The target was a Cyclin N-terminal domain-containing protein from Rhizopus.

Target sequence: MSISNQGNPNKIKRDSVLAYITVTVDTLLPCSNCKDQQRILPPLNEFVNNFIEKSKLPIPILLITLLYLTRLKTKLPSTAKGAYDTPYRLFLASVLTSSKYLSDLNSLTSIRVCEMIQRQYSVREINSMERSFLSLLSYDLRVTADQLQELNKSL

Starting minibinder sequence: MRSDVEELIEAARRLIRLAREAGKPRAEAFFRELLKRFEALPPDASPEEIEEAFEDAWDEKEGPAGYIPGALEIYQELYRKFLRRR

In silico complex, binder last:
Amino acid sequence: MSISNQGNPNKIKRDSVLAYITVTVDTLLPCSNCKDQQRILPPLNEFVNNFIEKSKLPIPILLITLLYLTRLKTKLPSTAKGAYDTPYRLFLASVLTSSKYLSDLNSLTSIRVCEMIQRQYSVREINSMERSFLSLLSYDLRVTADQLQELNKSL
Amino acid sequence: MRSDVEELIEAARRLIRLAREAGKPRAEAFFRELLKRFEALPPDASPEEIEEAFEDAWDEKEGPAGYIPGALEIYQELYRKFLRRR
């Protein structure tokens, strides 16, 4: 059956929000291209797409993820620089934090994230990413309906 | 005059009550683990020991989920006072 679901507004919206997230983590700050004894990672867009396919995160969590990344951008000094894998770390930490904001028992966990990325980062590393992300945000996690509406309109 | 450790213990107890009242069992489990580790701290715990207690709780019980109004303010105050020392 090759009938496309090209009219499904939720899939179109989901793909659009995901693309914004990918671009945002990739461009949030300058990151090193040079690697010495560095982790081997797939291309960022593949890493993100594969994770989202496995996790099946709903649009509200993706919107909150983008909101948190946008807040982080306003808090970073203009001289901030990342390592080669900072975009991957920012993506994982932001989706984990956002899932936890809306859910309790059904949220992502570090163990589930670790499994979904085929253990390319350890659980301890994922916990560390989460704590660092929260620290960079100064735990500024409150999300209002108006903030989500404004973000959603700008997409 | 409350010591740092006594303040941490009181904050964890408040977080447990808020999580219980809001029906957030994963958050409650994390805050109970945090309380346990704060109660094990020496009265003159160093900033490093306090940070380690947070990290160890996070590694033992998934870090807090299901954020609750009121709990967020407590997190922000704990962060400002004890975790953002650098």

All structures and effects on binding described here were computed, not measured.

The first trial made the edit Y67K in the loop between the binder's third and fourth helices, where the tyrosine lay against target Y101 and L141. The binder bearing Y67K was predicted to engage the target about as tightly as the starting design, which remained the best design so far. The lysine lost L141 but still touched Y101 and formed a backbone hydrogen bond with it, perhaps an even trade.

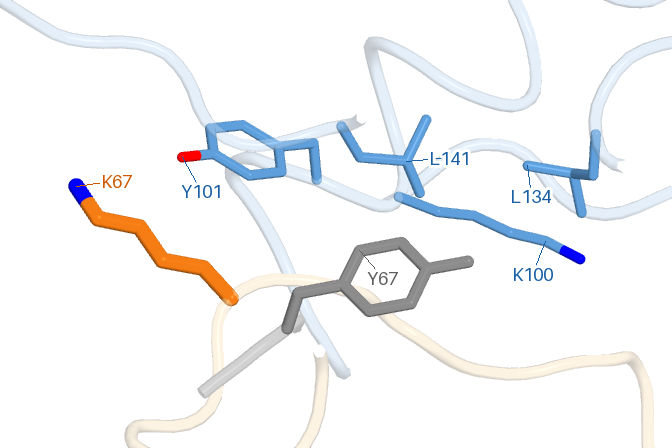
Y67K, with the old side chain in gray, the new one in orange, and target K100, Y101, L134 and L141 in blue. In every panel, a dashed line is a polar contact in that particular model; the text follows the consensus of the predictions, so the two can differ.

G63D altered a glycine in the same loop whose backbone hydrogen-bonded to target K100. For this variant, the predicted strength of binding shrank. The aspartate formed a salt bridge with K100, but the backbone bond disappeared, suggesting that the loop shape glycine allowed was worth more than an added charge pair.

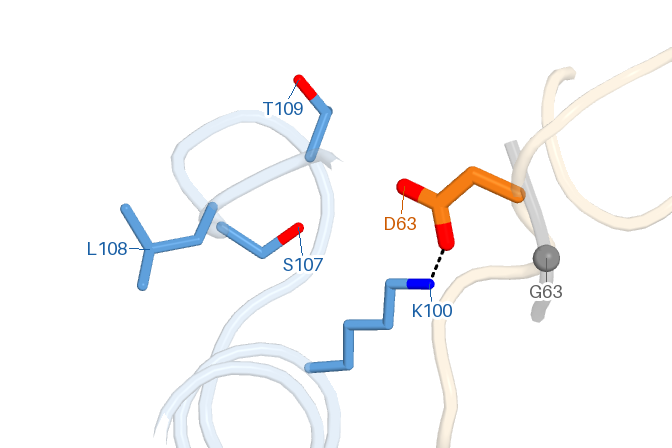
G63D beside target K100, S107, L108 and T109.

G66D replaced another glycine of that loop, one that made backbone-to-backbone hydrogen bonds with target K100 and S103. In the modelled complex, this was an affinity-reducing change. The aspartate only grazed the target, and binder P25 and R26 lost contacts with target D104. A side chain here probably kept the two backbones apart.

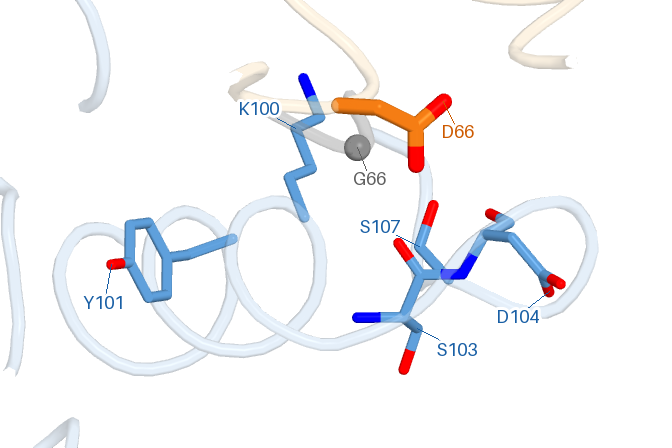
G66D beside target K100, Y101, S103 and D104.

E62K reversed the charge of a loop glutamate that formed a salt bridge with target K100, touched T109 and hydrogen-bonded to the side chain and backbone of S110, although it lay near the like-charged E130. Compared with the best design so far, the binder carrying E62K showed a predicted loss of affinity. The lysine touched target I111 and bonded to K100 through its backbone, while binder G63 lost its own bond to K100. Dismantling the glutamate's network likely outweighed any relief from repulsion.

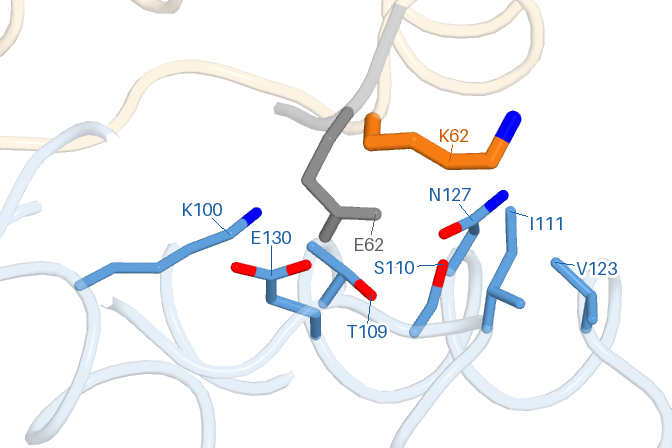
E62K among target K100, T109, S110, I111 and E130.

Y75I changed a tyrosine in the binder's fourth helix that rested on target Y139. The binder bearing Y75I was predicted to engage the target more tightly, and it became the best design so far, on which the following edits were made. Isoleucine still rested on Y139, while binder P25 lost touch with target D104 and binder G66 lost its bond to target S103. A compact hydrophobic side chain may have fitted better, but the contacts did not explain the gain.

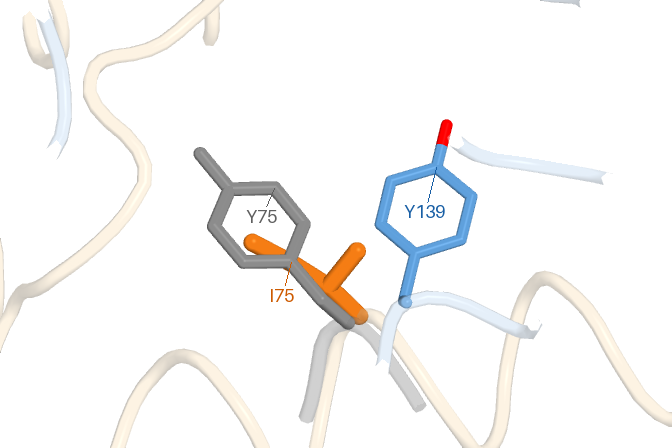
Y75I beside target Y139.

D59L replaced an aspartate in the binder's third helix that formed salt bridges with target R124 and R131 and a hydrogen bond with N127. The computed strength of binding shrank sharply. Leucine merely leaned on R124, and a new bond from binder Q76 to the backbone of target S138 did not compensate. Leucine is roughly aspartate's shape but nonpolar, so this arginine-rich patch apparently needed the carboxylate's charge and hydrogen bonding.

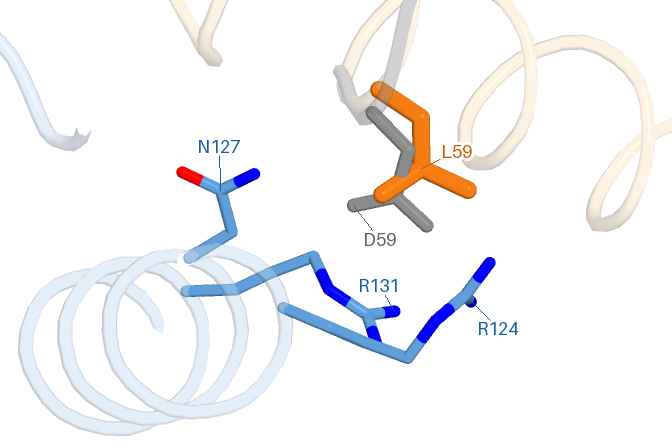
D59L facing target R124, N127 and R131.

A65I enlarged a binder loop alanine that touched target K100. The change was predicted to be roughly affinity-neutral and was not kept. Isoleucine reached target L134 and L141 instead, and binder Y67 gained a backbone bond with target Y101. The new contacts may simply have offset the one given up.

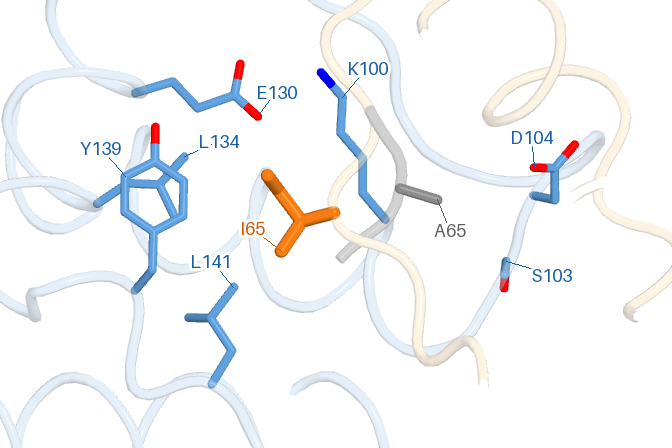
A65I among target K100, L134 and L141.

E55K reversed a charge in the binder's third helix, where the glutamate lay against target R131. Relative to the best design so far, the variant showed essentially no change in predicted affinity, and E55 stayed. Lysine lay against R131 too. The glutamate had formed no salt bridge there, which may explain why its charge mattered so little.

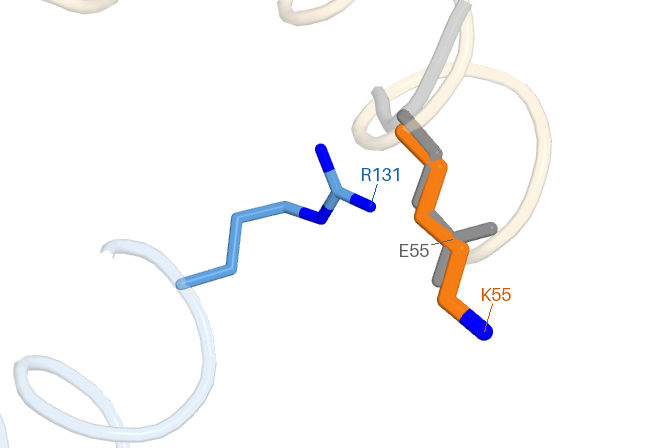
E55K beside target R131.

A65Q put a polar side chain in place of the loop alanine next to target K100. This binder was expected to engage the target about as tightly as the best design so far and was set aside. Glutamine kept the K100 contact and added one with target D104. Together with A65I, this suggested a position with spare room but little to gain from filling it.

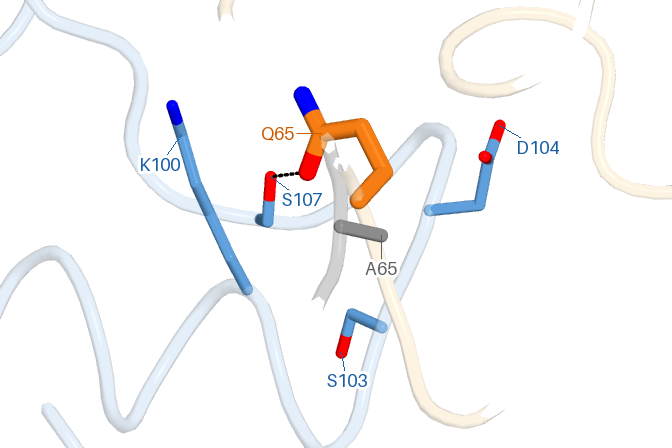
A65Q near target K100, S103, D104 and S107.

Q76W replaced a glutamine in the binder's fourth helix that touched target Y139 and hydrogen-bonded to its backbone. The predicted strength of binding held about steady, so the glutamine was retained. Tryptophan covered target S138 and Y139 without that bond. Binder G66 regained its bond to target S103, while binder L72 and Y79 lost some contacts, so gains and losses plausibly cancelled.

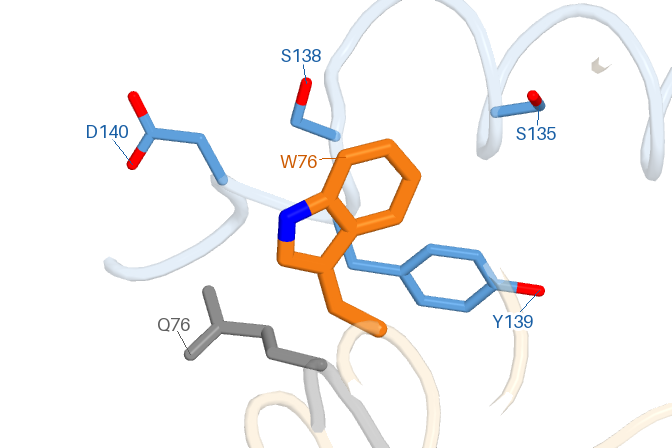
Q76W near target S135, S138, Y139 and D140.

W58V shrank a tryptophan in the binder's third helix that spanned target N127, E130, R131 and L134 and hydrogen-bonded to E130. In the modelled complex, this was a strongly affinity-reducing change. Valine reached only R131. Binder D59 also lost its bond to target N127, and binder E62 no longer nestled against target K100, so the large ring probably both filled this surface and supported its polar neighbours.

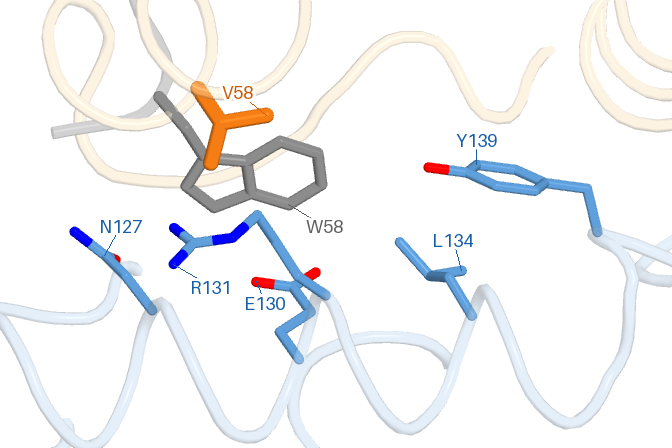
W58V facing target N127, E130, R131 and L134.

K24D changed a lysine in the loop before the binder's second helix, where it lay against target D104. Compared with the best design so far, the binder carrying K24D showed a large loss of predicted affinity. The aspartate found no lasting contact, and binder R26 and A27 lost the bonds from their backbones to D104. Repulsion between the two aspartates was a likely contributor.

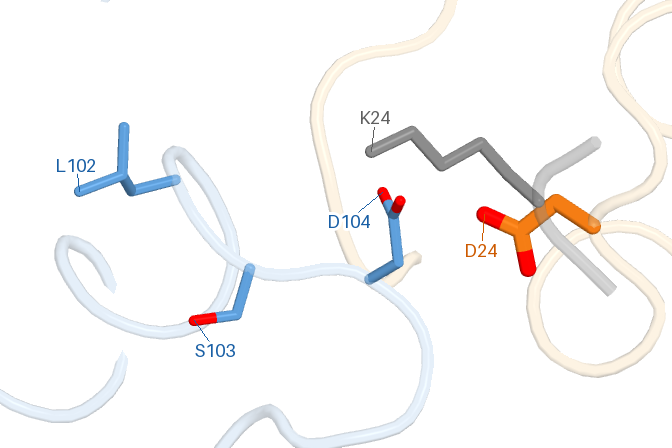
K24D near target L102, S103 and D104.

K24N gave the same lysine, beside target D104, a neutral replacement. The binder bearing K24N was predicted to engage the target less tightly than the best design so far. Asparagine only brushed D104, and the same bonds from binder R26 and A27 vanished. Repulsion alone therefore could not explain both trials. The long, positive lysine seemed to hold D104 in position, with a negative replacement adding a further penalty.

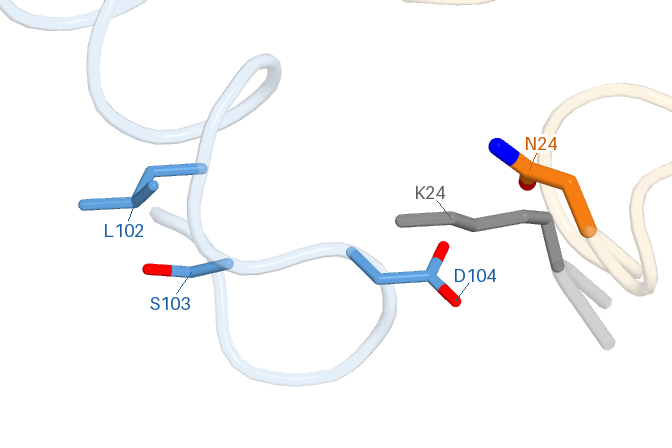
K24N near target L102, S103 and D104.

F54Y added a hydroxyl to a phenylalanine in the binder's third helix that touched target R131. The predicted strength of binding grew, and F54Y joined Y75I in the best design so far. The tyrosine exchanged the R131 contact for a hydrogen bond to target Y139, and binder G66 recovered its backbone bond with target S103. The hydroxyl probably helped by reaching a polar partner while the aromatic ring was preserved.

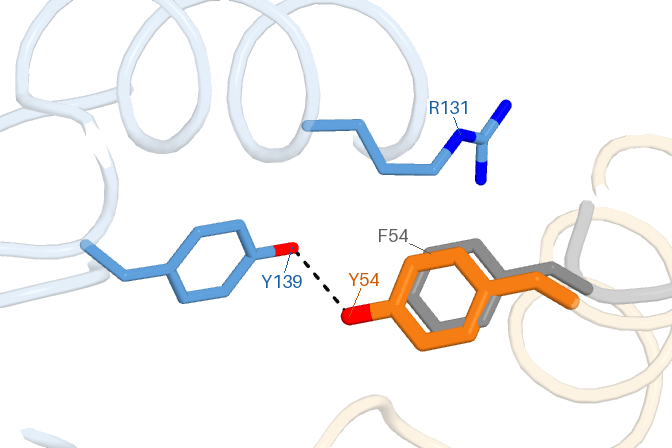
F54Y with target R131 and Y139.

E62P replaced the loop glutamate that held target K100, T109 and S110. For the modelled complex, the change was affinity-reducing. Proline made only glancing contact with K100. Its rigidity may have played a part, but since lysine also fared worse here, the simpler inference was that the glutamate's salt bridge and hydrogen bonds were missed.

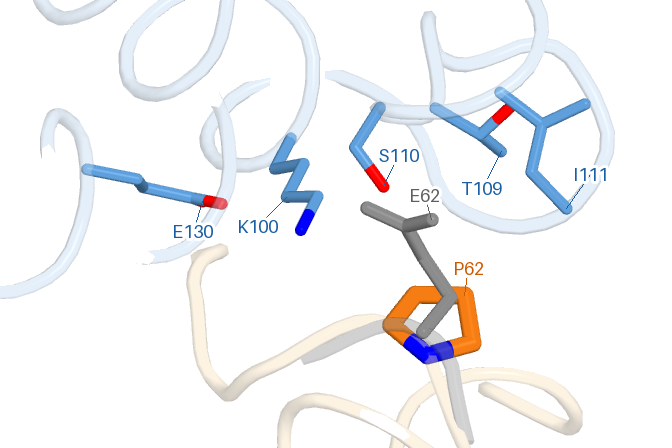
E62P among target K100, T109, S110 and E130.

Y79I changed a tyrosine in the binder's fourth helix that lay across target S135, S138 and Y139 and hydrogen-bonded to the side chain and backbone of S135. Against the best design so far, the binder carrying Y79I showed a loss of computed affinity. Isoleucine kept only Y139, and binder R26 lost its bond to the backbone of target L105. The same substitution had helped at binder position 75, but this tyrosine had hydrogen bonds to lose, which likely made the difference.

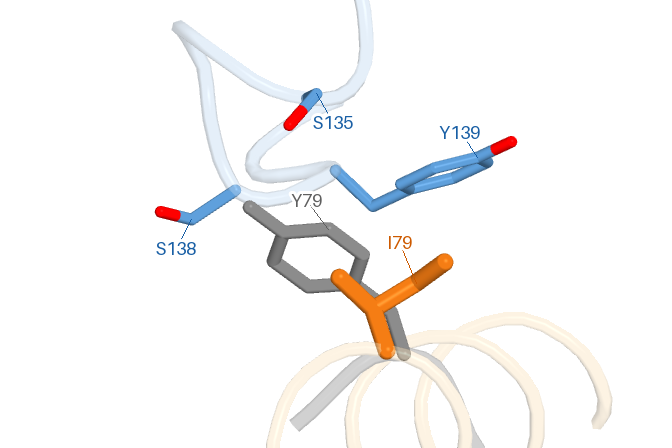
Y79I beside target S135, S138 and Y139.

The best design overall was F54Y/Y75I, which had a confidently modelled interface and was predicted to bind better than the starting design.

Final sequence: MRSDVEELIEAARRLIRLAREAGKPRAEAFFRELLKRFEALPPDASPEEIEEAYEDAWDEKEGPAGYIPGALEIIQELYRKFLRRR

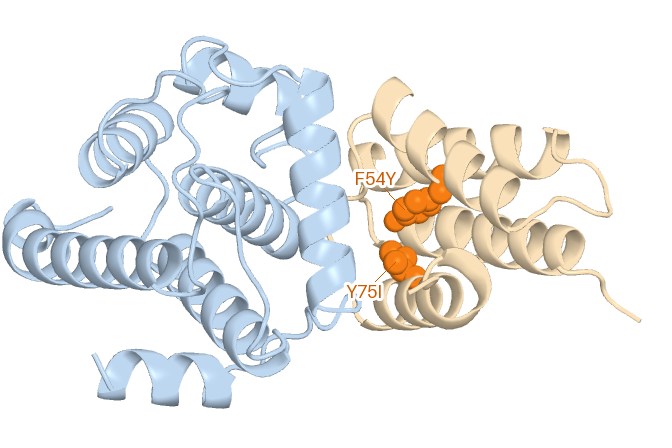
The whole final complex, with the target in pale blue, the binder in pale orange, and the F54Y/Y75I side chains as orange spheres.

The predictions favored a binder anchored by a large aromatic W58 on the target helix bearing N127, E130, R131 and L134, an acidic D59 facing target R131, and a long, positive K24 beside target D104. In the binder's central loop, they favored glutamate at 62 for target K100 and S110, and glycines at 63 and 66 for close backbone bonding. Around target Y139 and S135, they preferred hydrogen-bonding tyrosines at binder positions 54 and 79 and a hydrophobic isoleucine at 75. Binder positions 55, 65, 67 and 76 tolerated the replacements tried, without benefit. The edits to avoid were those that put aspartate in place of the loop glycines or stripped polar contacts from 62 or 79, and above all a small side chain at 58, a nonpolar one at 59 or an acidic one at 24.